# Reshaping a minibinder against a DUF3168 protein

The target was a DUF3168 domain-containing protein from Hyphomicrobiales, possibly a single domain of it.

Target sequence: MSAPSHELVGLATARLRTYAPLTALIGANRVFLRVPDEERPPYVAMGEAVTRRSDVTCRRSTTVDLTVHAYSISSNSLQDVRAIADAVATALHDYPLALPTKRLVTLEHHGERVFYDVDGITGHAVVDFAAIIETP

Starting binder, 80 residues: GDDDDEEEMREFFRRMMREFRRRRNMSPRDFRRFFGRRSRKMILRRPWDSEKTEYFKEKLRKWYKKMLKRWERIKEEEER

Predicted complex (target, then binder):
């Protein structure tokens, strides 16, 4: 039996890998759970999932926060990484992921921030999601 | 916690400084790429939402500038 966050991340990753508007922007197989060494943008990387509201009175329900990161080299503009972030948000918002041992109640896009990375040339977006997941 | 995040950032910068001392021939372009790659790896391991990521990115930027100044002084001191 897998943790809710593990199932969520796995299925969200699979969804992003098959979402044509996203793969048109970054290429096939550019959504990573672990980014390879020396990997060059553009790509999407799954952030760490965080269980919150674990003190909710119903033990059958878990709230999981998930971030998805996008990177693109945009020395003169953040528009490329903004487009990637928008595709990620659209791919996952309200998408009915079929979790193997759990039930996805909701999956909502909660916002994002887009900025230059510390190197000043790579665009970076962090896209926030929250899910409610039930254990049968 | 927040204190653990700040200490991890300090440790990250100490590690980066040690790496540059070992790799004295690294060009400014290679240094920028190296630091960027390592900072991205560190950030991806953190359970940070977009707001917290942006906050720590700004701290990383400030430390990056300090590290470049220290690196320049070290290279000047190691001049023959």
């Amino acid at each position: 039996m897998s943790a809710p966050s593990h199932e969520l991340v796995g299925l969200a990753t699979a969804r992003l890998r098959t979402y044509a508007p996203l793969t048109a922007l970054i290429g096939a197989n550019r959504v990573f759970l672990r980014v390879p060494d020396e990997e060059r943008p553009p790509y999407v990387a799954m952030g760490e999932a965080v269980t919150r509201r674990s003190d909710v009175t119903c033990r059958r329900s878990t709230t999981v926060d998930l971030t998805v990161h996008a990177y693109s080299i945009s020395s003169n503009s953040l528009q490329d990484v903004r487009a990637i972030a928008d595709a990620v948000a659209t791919a996952l918002h309200d998408y009915p992921l079929a979790l193997p041992t759990k039930r996805l109640v909701t999956l909502e896009h909660h916002g994002e921030r887009v900025f230059y990375d510390v190197d000043g040339i790579t665009g970076h977006a962090v896209v926030d999601f929250a899910a409610i997941i039930e254990t049968p | 916690g927040d204190d653990d995040d700040e200490e991890e950032m300090r440790e990250f910068f100490r590690r980066m400084m040690r790496e540059f001392r070992r790799r004295r021939n690294m060009s400014p372009r290679d240094f920028r790429r190296f630091f960027g790659r390592r900072s991205r790896k560190m950030i991806l391991r953190r359970p940070w939402d977009s707001e917290k990521t942006e906050y720590f990115k700004e701290k990383l930027r400030k430390w990056y500038k300090k590290m470049l100044k220290r690196w320049e002084r070290i290279k000047e001191e190691e001049e023959r």

All structures here were computed rather than measured, so every effect on binding is a prediction.

## The middle of helix 2

The first trial was p.Ser39Trp, in the binder's helix 2, where the serine only grazed the target's Val118. In silico, affinity declined sharply relative to the starting design, which served as the baseline. The variant could not be placed on the target with confidence. Tryptophan may simply have been too bulky for a spot that had held a small side chain.

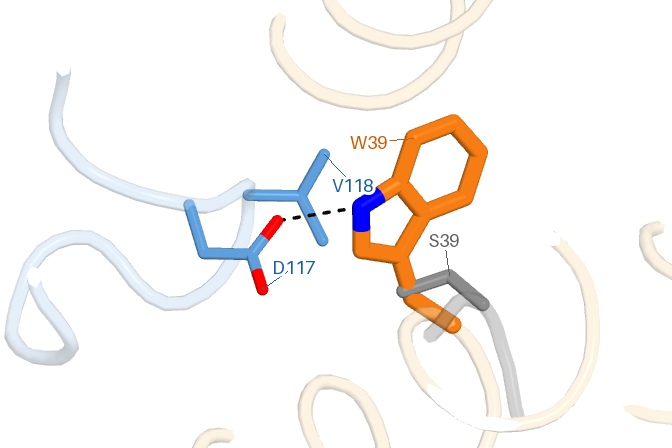
p.Ser39Trp near the target's Asp117 and Val118, with the old side chain in gray, the new one in orange and target residues in blue. These views use one predicted model apiece and draw its polar contacts as dashes; only those that persist from model to model count as bonds in the text.

The second trial paired p.Ser39Ala with p.Ile43Leu, one turn further along, where the isoleucine brushed the target's His69 and His124. As a result of the pair, predicted affinity decreased steeply, and no reliable binding mode emerged. Alanine loses a hydroxyl and leucine moves a branch point, both modest alterations at light contacts. The contacts did not explain so large a drop, and neither change could be singled out.

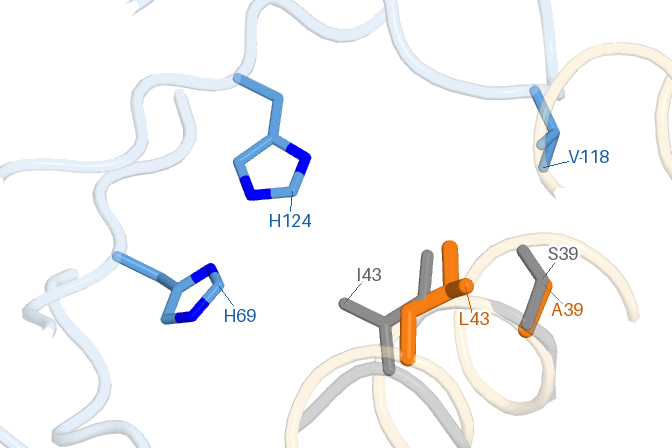
p.Ser39Ala and p.Ile43Leu with the target's His69, Val118 and His124.

## Helix 3 and the target's Phe115 to Val118

Trial 3 made p.Lys57Ser in helix 3. The lysine lay against the target's Phe115 and Asp117, formed a salt bridge with that aspartate and hydrogen-bonded to His124. The serine form was predicted to grip the target far less tightly, and its position was uncertain. Serine has neither lysine's reach nor its charge, and the starting design may have had too little support elsewhere to absorb the loss.

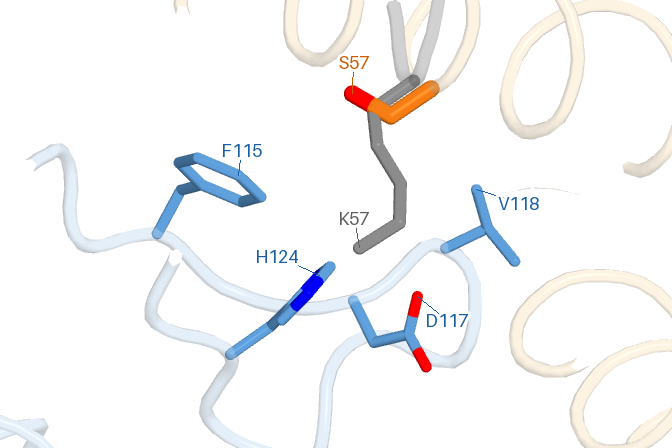
p.Lys57Ser laid onto the earlier design's pose, with the target's Phe115, Asp117, Val118 and His124.

In trial 4, p.Arg61Met replaced an arginine that hydrogen-bonded to the backbone of the target's Tyr116. Should the starting binder carry this change, the prediction ran, its affinity would fall a long way. No trustworthy complex was found. Methionine cannot donate a side-chain hydrogen bond, though without a structure it was unclear whether that was the cause.

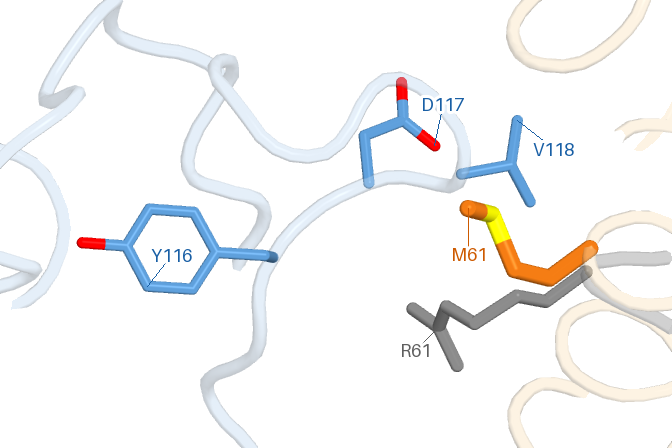
p.Arg61Met overlaid on the earlier pose, beside the target's Tyr116, Asp117 and Val118.

## The end of helix 2 and the following loop

Trial 5 was p.Lys41Ile, at a helix 2 lysine that formed a salt bridge with Asp37 in a target loop. Binding-wise, the variant was predicted to be badly impaired, with no convincing placement. A likely reason was that a short, greasy side chain offers nothing to an aspartate. Isoleucine also tends to suit helices less well than lysine.

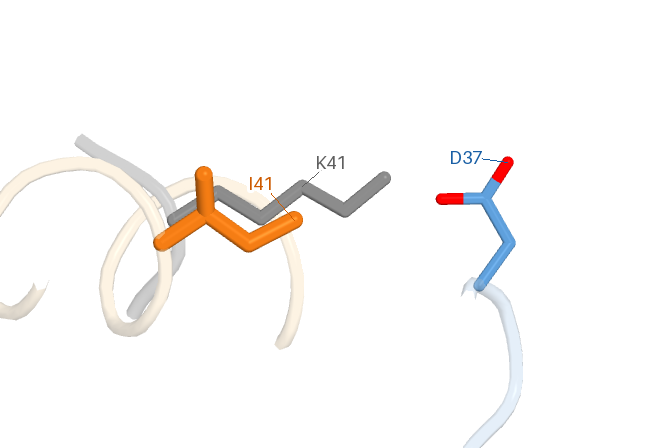
p.Lys41Ile superimposed on the earlier pose, with the target's Asp37.

Trial 6 introduced p.Leu44Lys where the leucine rested on Ala45 and His69, both in target strands. The change made computed binding much weaker and left the binder without a dependable pose. Leucine can cover such a patch at little cost, whereas lysine would probably have had to pull its charge away from water.

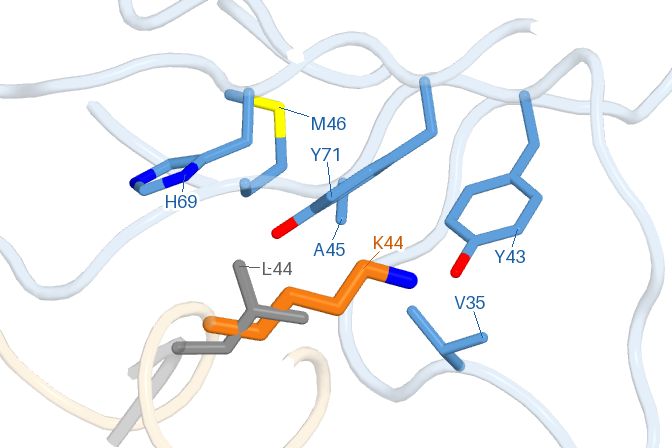
p.Leu44Lys laid onto the earlier pose, among the target's Val35, Tyr43, Ala45, Met46, His69 and Tyr71.

Trial 7, p.Pro47Gly, moved into the loop between helices 2 and 3, where the proline leaned on the target's Val50. In silico, affinity improved over the baseline, and the change was carried forward.

The glycine itself made only faint contact with the target's Glu48, Val50 and Thr67. Further along, the binder's Thr53 now met the target's Phe115, and its Lys57 shifted its packing from Asp117 to His124. Proline restricts a backbone and glycine frees it, so a more pliable loop may have let the helices settle better.

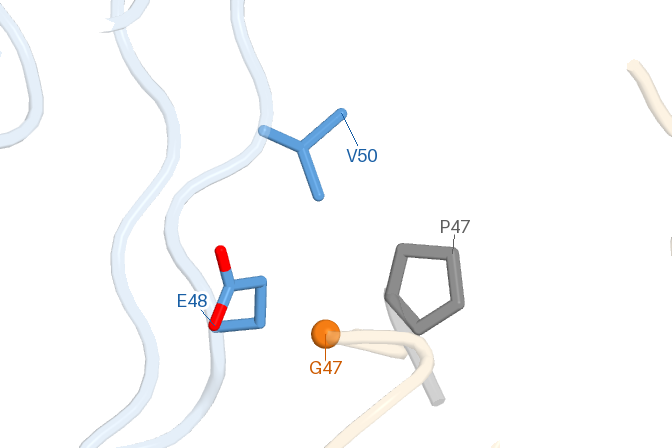
p.Pro47Gly next to the target's Glu48 and Val50.

Trial 8 combined p.Arg40Phe and p.Ile43Met in helix 2. The arginine sat against the target's Tyr71 and formed a salt bridge with Asp117, while the isoleucine just reached His69. With both changes, modelled affinity decreased greatly, and the complex could not be predicted confidently. Phenylalanine might pack on a tyrosine but cannot pair with an aspartate. That was a plausible cost, although the methionine could also have contributed.

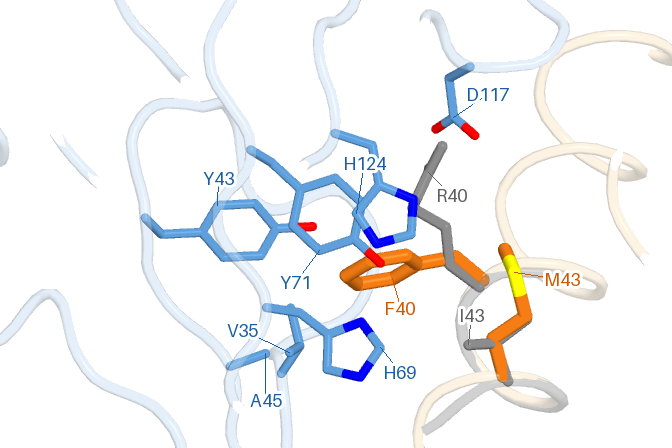
p.Arg40Phe and p.Ile43Met overlaid on the earlier pose, with target residues including His69, Tyr71, Asp117 and His124.

Trial 9 joined p.Arg40Asn to p.Gly47Pro, removing the same arginine from the target's Tyr71 and Asp117 and restoring proline where glycine skimmed Glu48, Val50 and Thr67. This form was expected to hold the target much more loosely, and it had no credible placement. Asparagine is polar but short and neutral, so it too could not supply the salt bridge. Since proline was already the less favored loop residue, the asparagine's own share remained unknown.

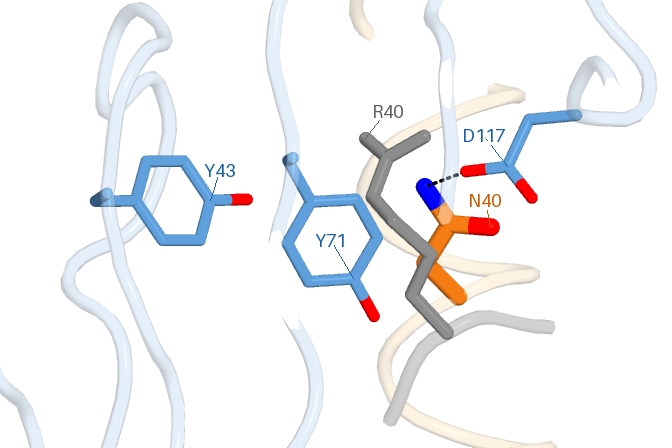
p.Arg40Asn with the target's Tyr43, Tyr71 and Asp117.

## The start of helix 3 on the target's strands

Trial 10 brought p.Ser50Gln and p.Glu54Tyr. The serine touched the target's Arg113 and Val126 and hydrogen-bonded to Asp128, in part through backbone. The glutamate lay on Arg113 and Phe115, forming a salt bridge with the arginine. With the binder carrying both, its affinity was predicted to hold about steady, so the baseline stayed.

Glutamine preserved the serine's contacts, added packing on the target's Glu112 and Asp128, and hydrogen-bonded to the backbone of Gly111. Tyrosine kept the packing but lost the salt bridge. Elsewhere, the binder's Leu44 traded the target's Ala45 and a backbone hydrogen bond with Glu48 for contact with Val35 and Tyr43. Gains and losses may have roughly cancelled.

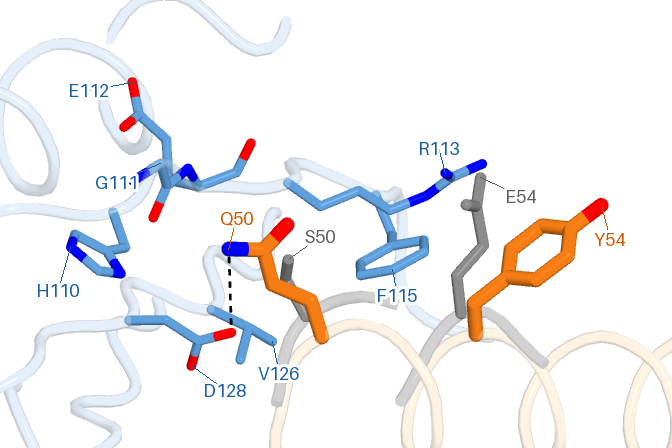
p.Ser50Gln and p.Glu54Tyr with target residues including Gly111, Arg113, Phe115, Val126 and Asp128.

Trial 11 tested p.Asp49Ala with p.Glu54Leu. The loop aspartate lightly touched the target's Thr67, Val126 and Asp128, and the glutamate again had its packing on Phe115 and salt bridge with Arg113. In terms of predicted binding, the variant was essentially unchanged, and it was not kept.

Alanine made the same light contacts, and leucine covered Arg113 and Phe115, while the binder's Glu51 lost touch with Arg113. Both replacements for Glu54 had thus kept its packing and given up its charge. This suggested that the packing mattered more, though a partner change could have compensated each time.

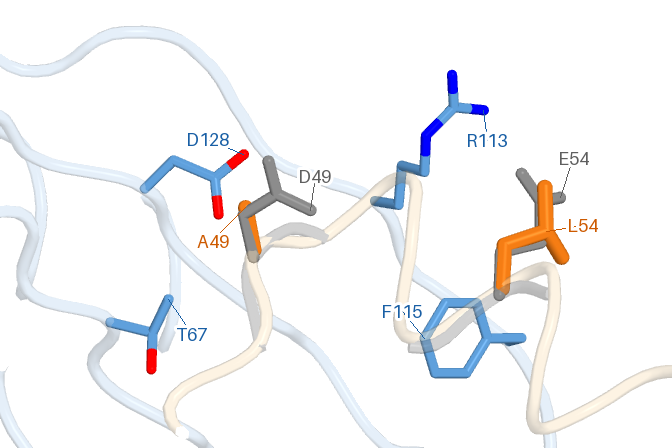
p.Glu54Leu and p.Asp49Ala with the target's Thr67, Arg113, Phe115 and Asp128.

## Around the target's Asp117 and Val118

Trial 12 applied p.Arg61Met to the Gly47 baseline, in which the arginine had no consistent contact with the target. The change made modelled binding no different to speak of, and was set aside. Methionine found the target's Val118, a suitable nonpolar partner, without a clear benefit. The contrast with trial 4 showed how much a change can depend on the rest of the design.

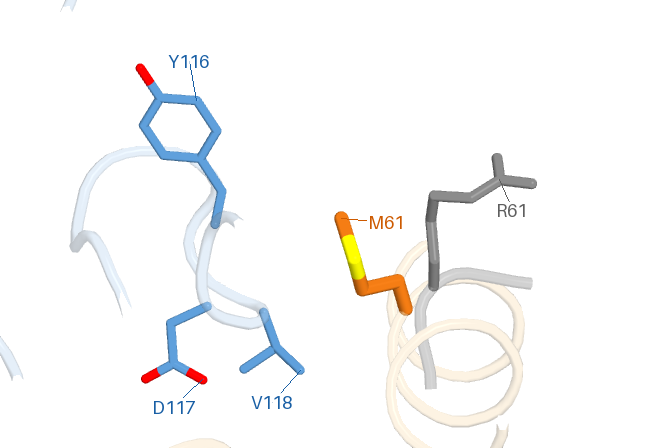
p.Arg61Met beside the target's Tyr116, Asp117 and Val118.

Trial 13 coupled p.Arg37Leu in helix 2 with p.Leu60Arg in helix 3. The arginine had a salt bridge with the target's Glu38, and the leucine grazed Val118. In silico, affinity fell far below the baseline, and no well-defined complex resulted. The pair put a nonpolar group by an acid and a charge by a nonpolar side chain, and either mismatch could have been responsible.

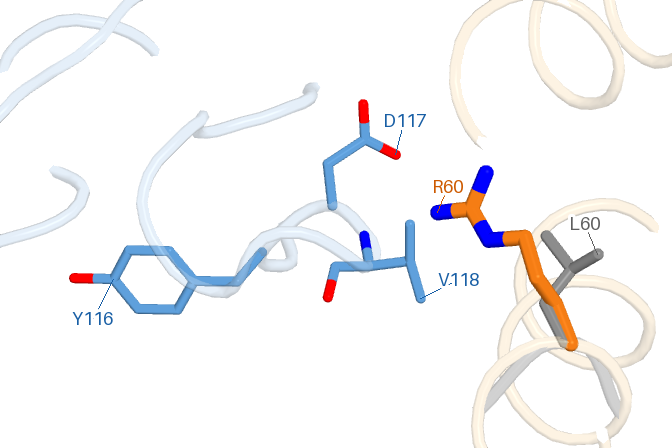
p.Leu60Arg laid onto the earlier pose, with the target's Tyr116, Asp117 and Val118.

Trial 14 made p.Ile43Tyr alone, at the binder isoleucine that brushed the target's His69. As a result, predicted affinity decreased, and the change was dropped.

The tyrosine packed on the target's His124, but the binder's Lys57 lost its hydrogen bond to that histidine and its salt bridge with Asp117, bonding instead to the backbone of Tyr116. The binder's Thr53 also left Phe115. The larger ring seemed to have won its contact by disturbing helix 3, and small gains elsewhere did not make up for it.

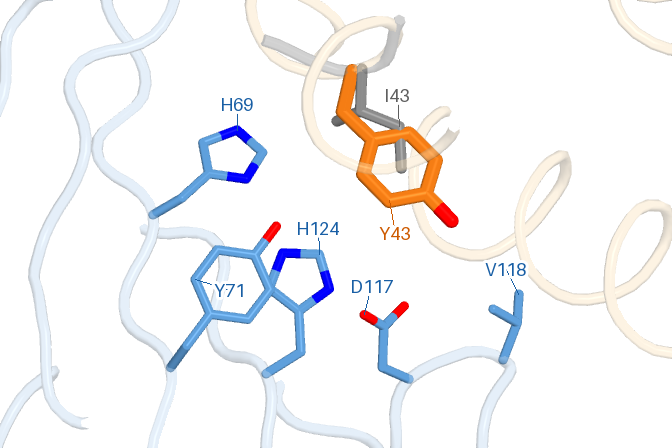
p.Ile43Tyr among the target's His69, Tyr71, Asp117, Val118 and His124.

## Both helices along the target's Phe115 to Val126

Trial 15 combined p.Gly36Ala in helix 2 with p.Thr53Val in helix 3. The glycine was in slight contact with the target's Val118, and the threonine rested on Phe115 and Val126. The new form was predicted to grip the target more tightly, and it became the baseline.

Alanine packed against the target's Asp119, and the binder's Arg40 gained a salt bridge with that residue. Valine kept the threonine's partners while replacing a hydroxyl with a methyl, a natural match for a nonpolar patch. Alanine also favors a helix more than glycine does. Either effect could have helped, as the changes were not tested apart.

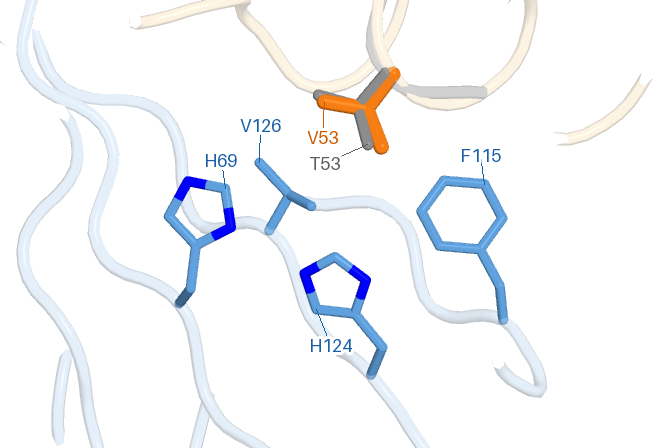
p.Thr53Val with the target's His69, Phe115, His124 and Val126.

Trial 16 returned to p.Arg61Met, now on a baseline whose arginine again hydrogen-bonded to the backbone of the target's Tyr116. Should this binder carry the methionine, its computed affinity would stay about level, and the change was not adopted. Methionine once more packed on Val118. The hydrogen bond was apparently replaceable here, so its loss was at best a partial explanation for trial 4.

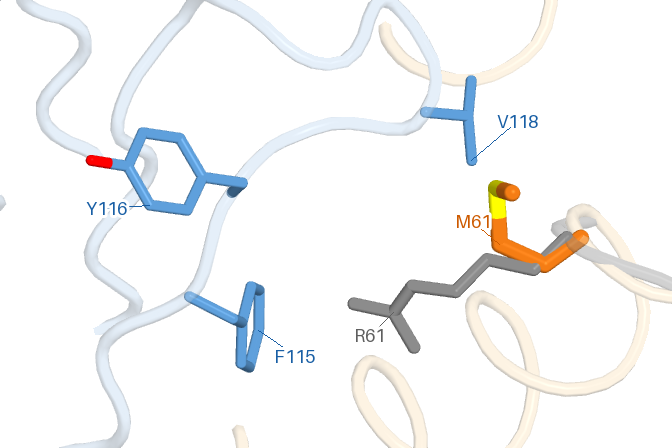
p.Arg61Met with the target's Phe115, Tyr116 and Val118.

Trial 17 tried p.Leu60Met together with p.Arg61Met, replacing a leucine that sat on the target's Val118 and the arginine bonded to Tyr116. Binding-wise, the prediction was much the same as for the baseline, which stood. Both methionines contacted Val118, and the binder's Arg32 now packed there too. Crowding more side chains around this valine seemed to add little.

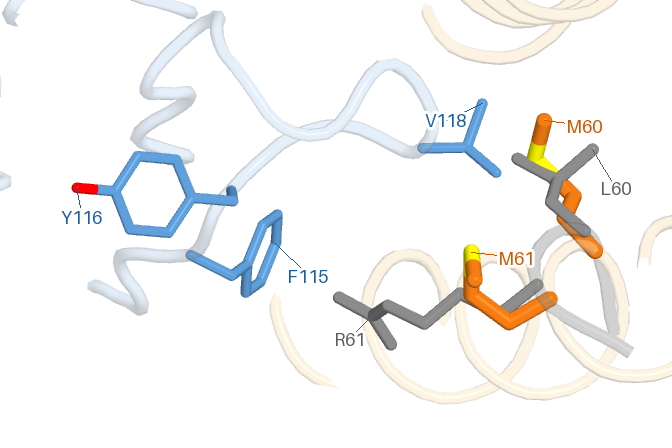
p.Arg61Met and p.Leu60Met near the target's Phe115, Tyr116 and Val118.

Trial 18 revisited p.Lys57Ser. Here the lysine lay on the target's Phe115 and His124, hydrogen-bonded to the histidine and formed a salt bridge with Asp117. The change made predicted binding neither clearly stronger nor weaker, and was not retained.

Serine kept only the Phe115 contact. Helix 2 adjusted, with the binder's Ser39 packing on the target's Val118 and its Ala36 leaving Asp119. Unlike the starting design in trial 3, this baseline perhaps had enough other support to spare the lysine.

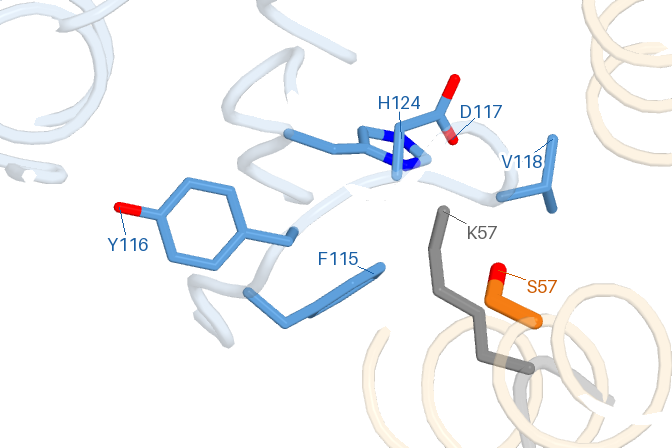
p.Lys57Ser with the target's Phe115, Tyr116, Asp117, Val118 and His124.

## The whole interface

The best design came from trial 15 and carried p.Gly36Ala, p.Pro47Gly and p.Thr53Val. It was predicted to bind far better than the starting design, with a confidently modelled interface.

Final sequence: GDDDDEEEMREFFRRMMREFRRRRNMSPRDFRRFFARRSRKMILRRGWDSEKVEYFKEKLRKWYKKMLKRWERIKEEEER

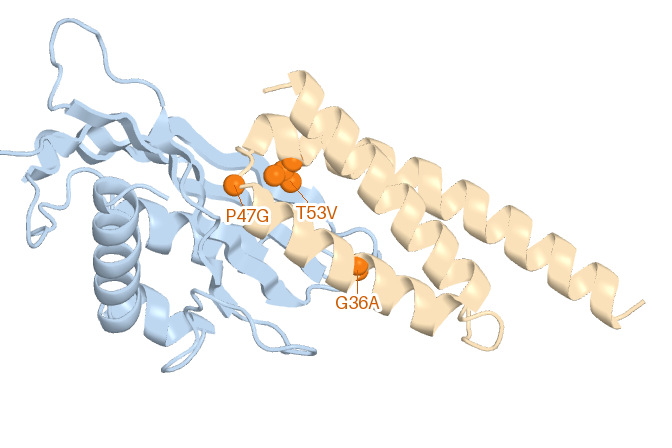
The final complex, with the target in pale blue, the binder in pale orange and side chains that differ from the start as orange spheres.

The predictions favored positive charge along helix 2, facing the target's acidic loops. The binder's Arg33 and Arg37 paired with Glu38, Lys41 with Asp37, and Arg40 with Asp117 and Asp119. Every variant that neutralized position 37, 40 or 41 fared far worse, although only Lys41 was changed alone.

They also favored moderately sized nonpolar side chains on the target's strands, with the binder's Leu44 on Ala45 and His69, and its Val53 on Phe115 and Val126. Alanine at binder position 36 was favored in company with that valine, as was a flexible glycine at 47. The binder's Phe35 and Leu60 covered the target's Val118, and its Ser50 hydrogen-bonded to Asp128.

Binder position 54 appeared to need packing on the target's Arg113 and Phe115 more than a charge. The binder's Lys57 and Arg61 became replaceable in improved designs, though replacing them brought no gain. The predictions argued against large rings at binder positions 39 and 43, a charge at 44 and a rigid proline at 47.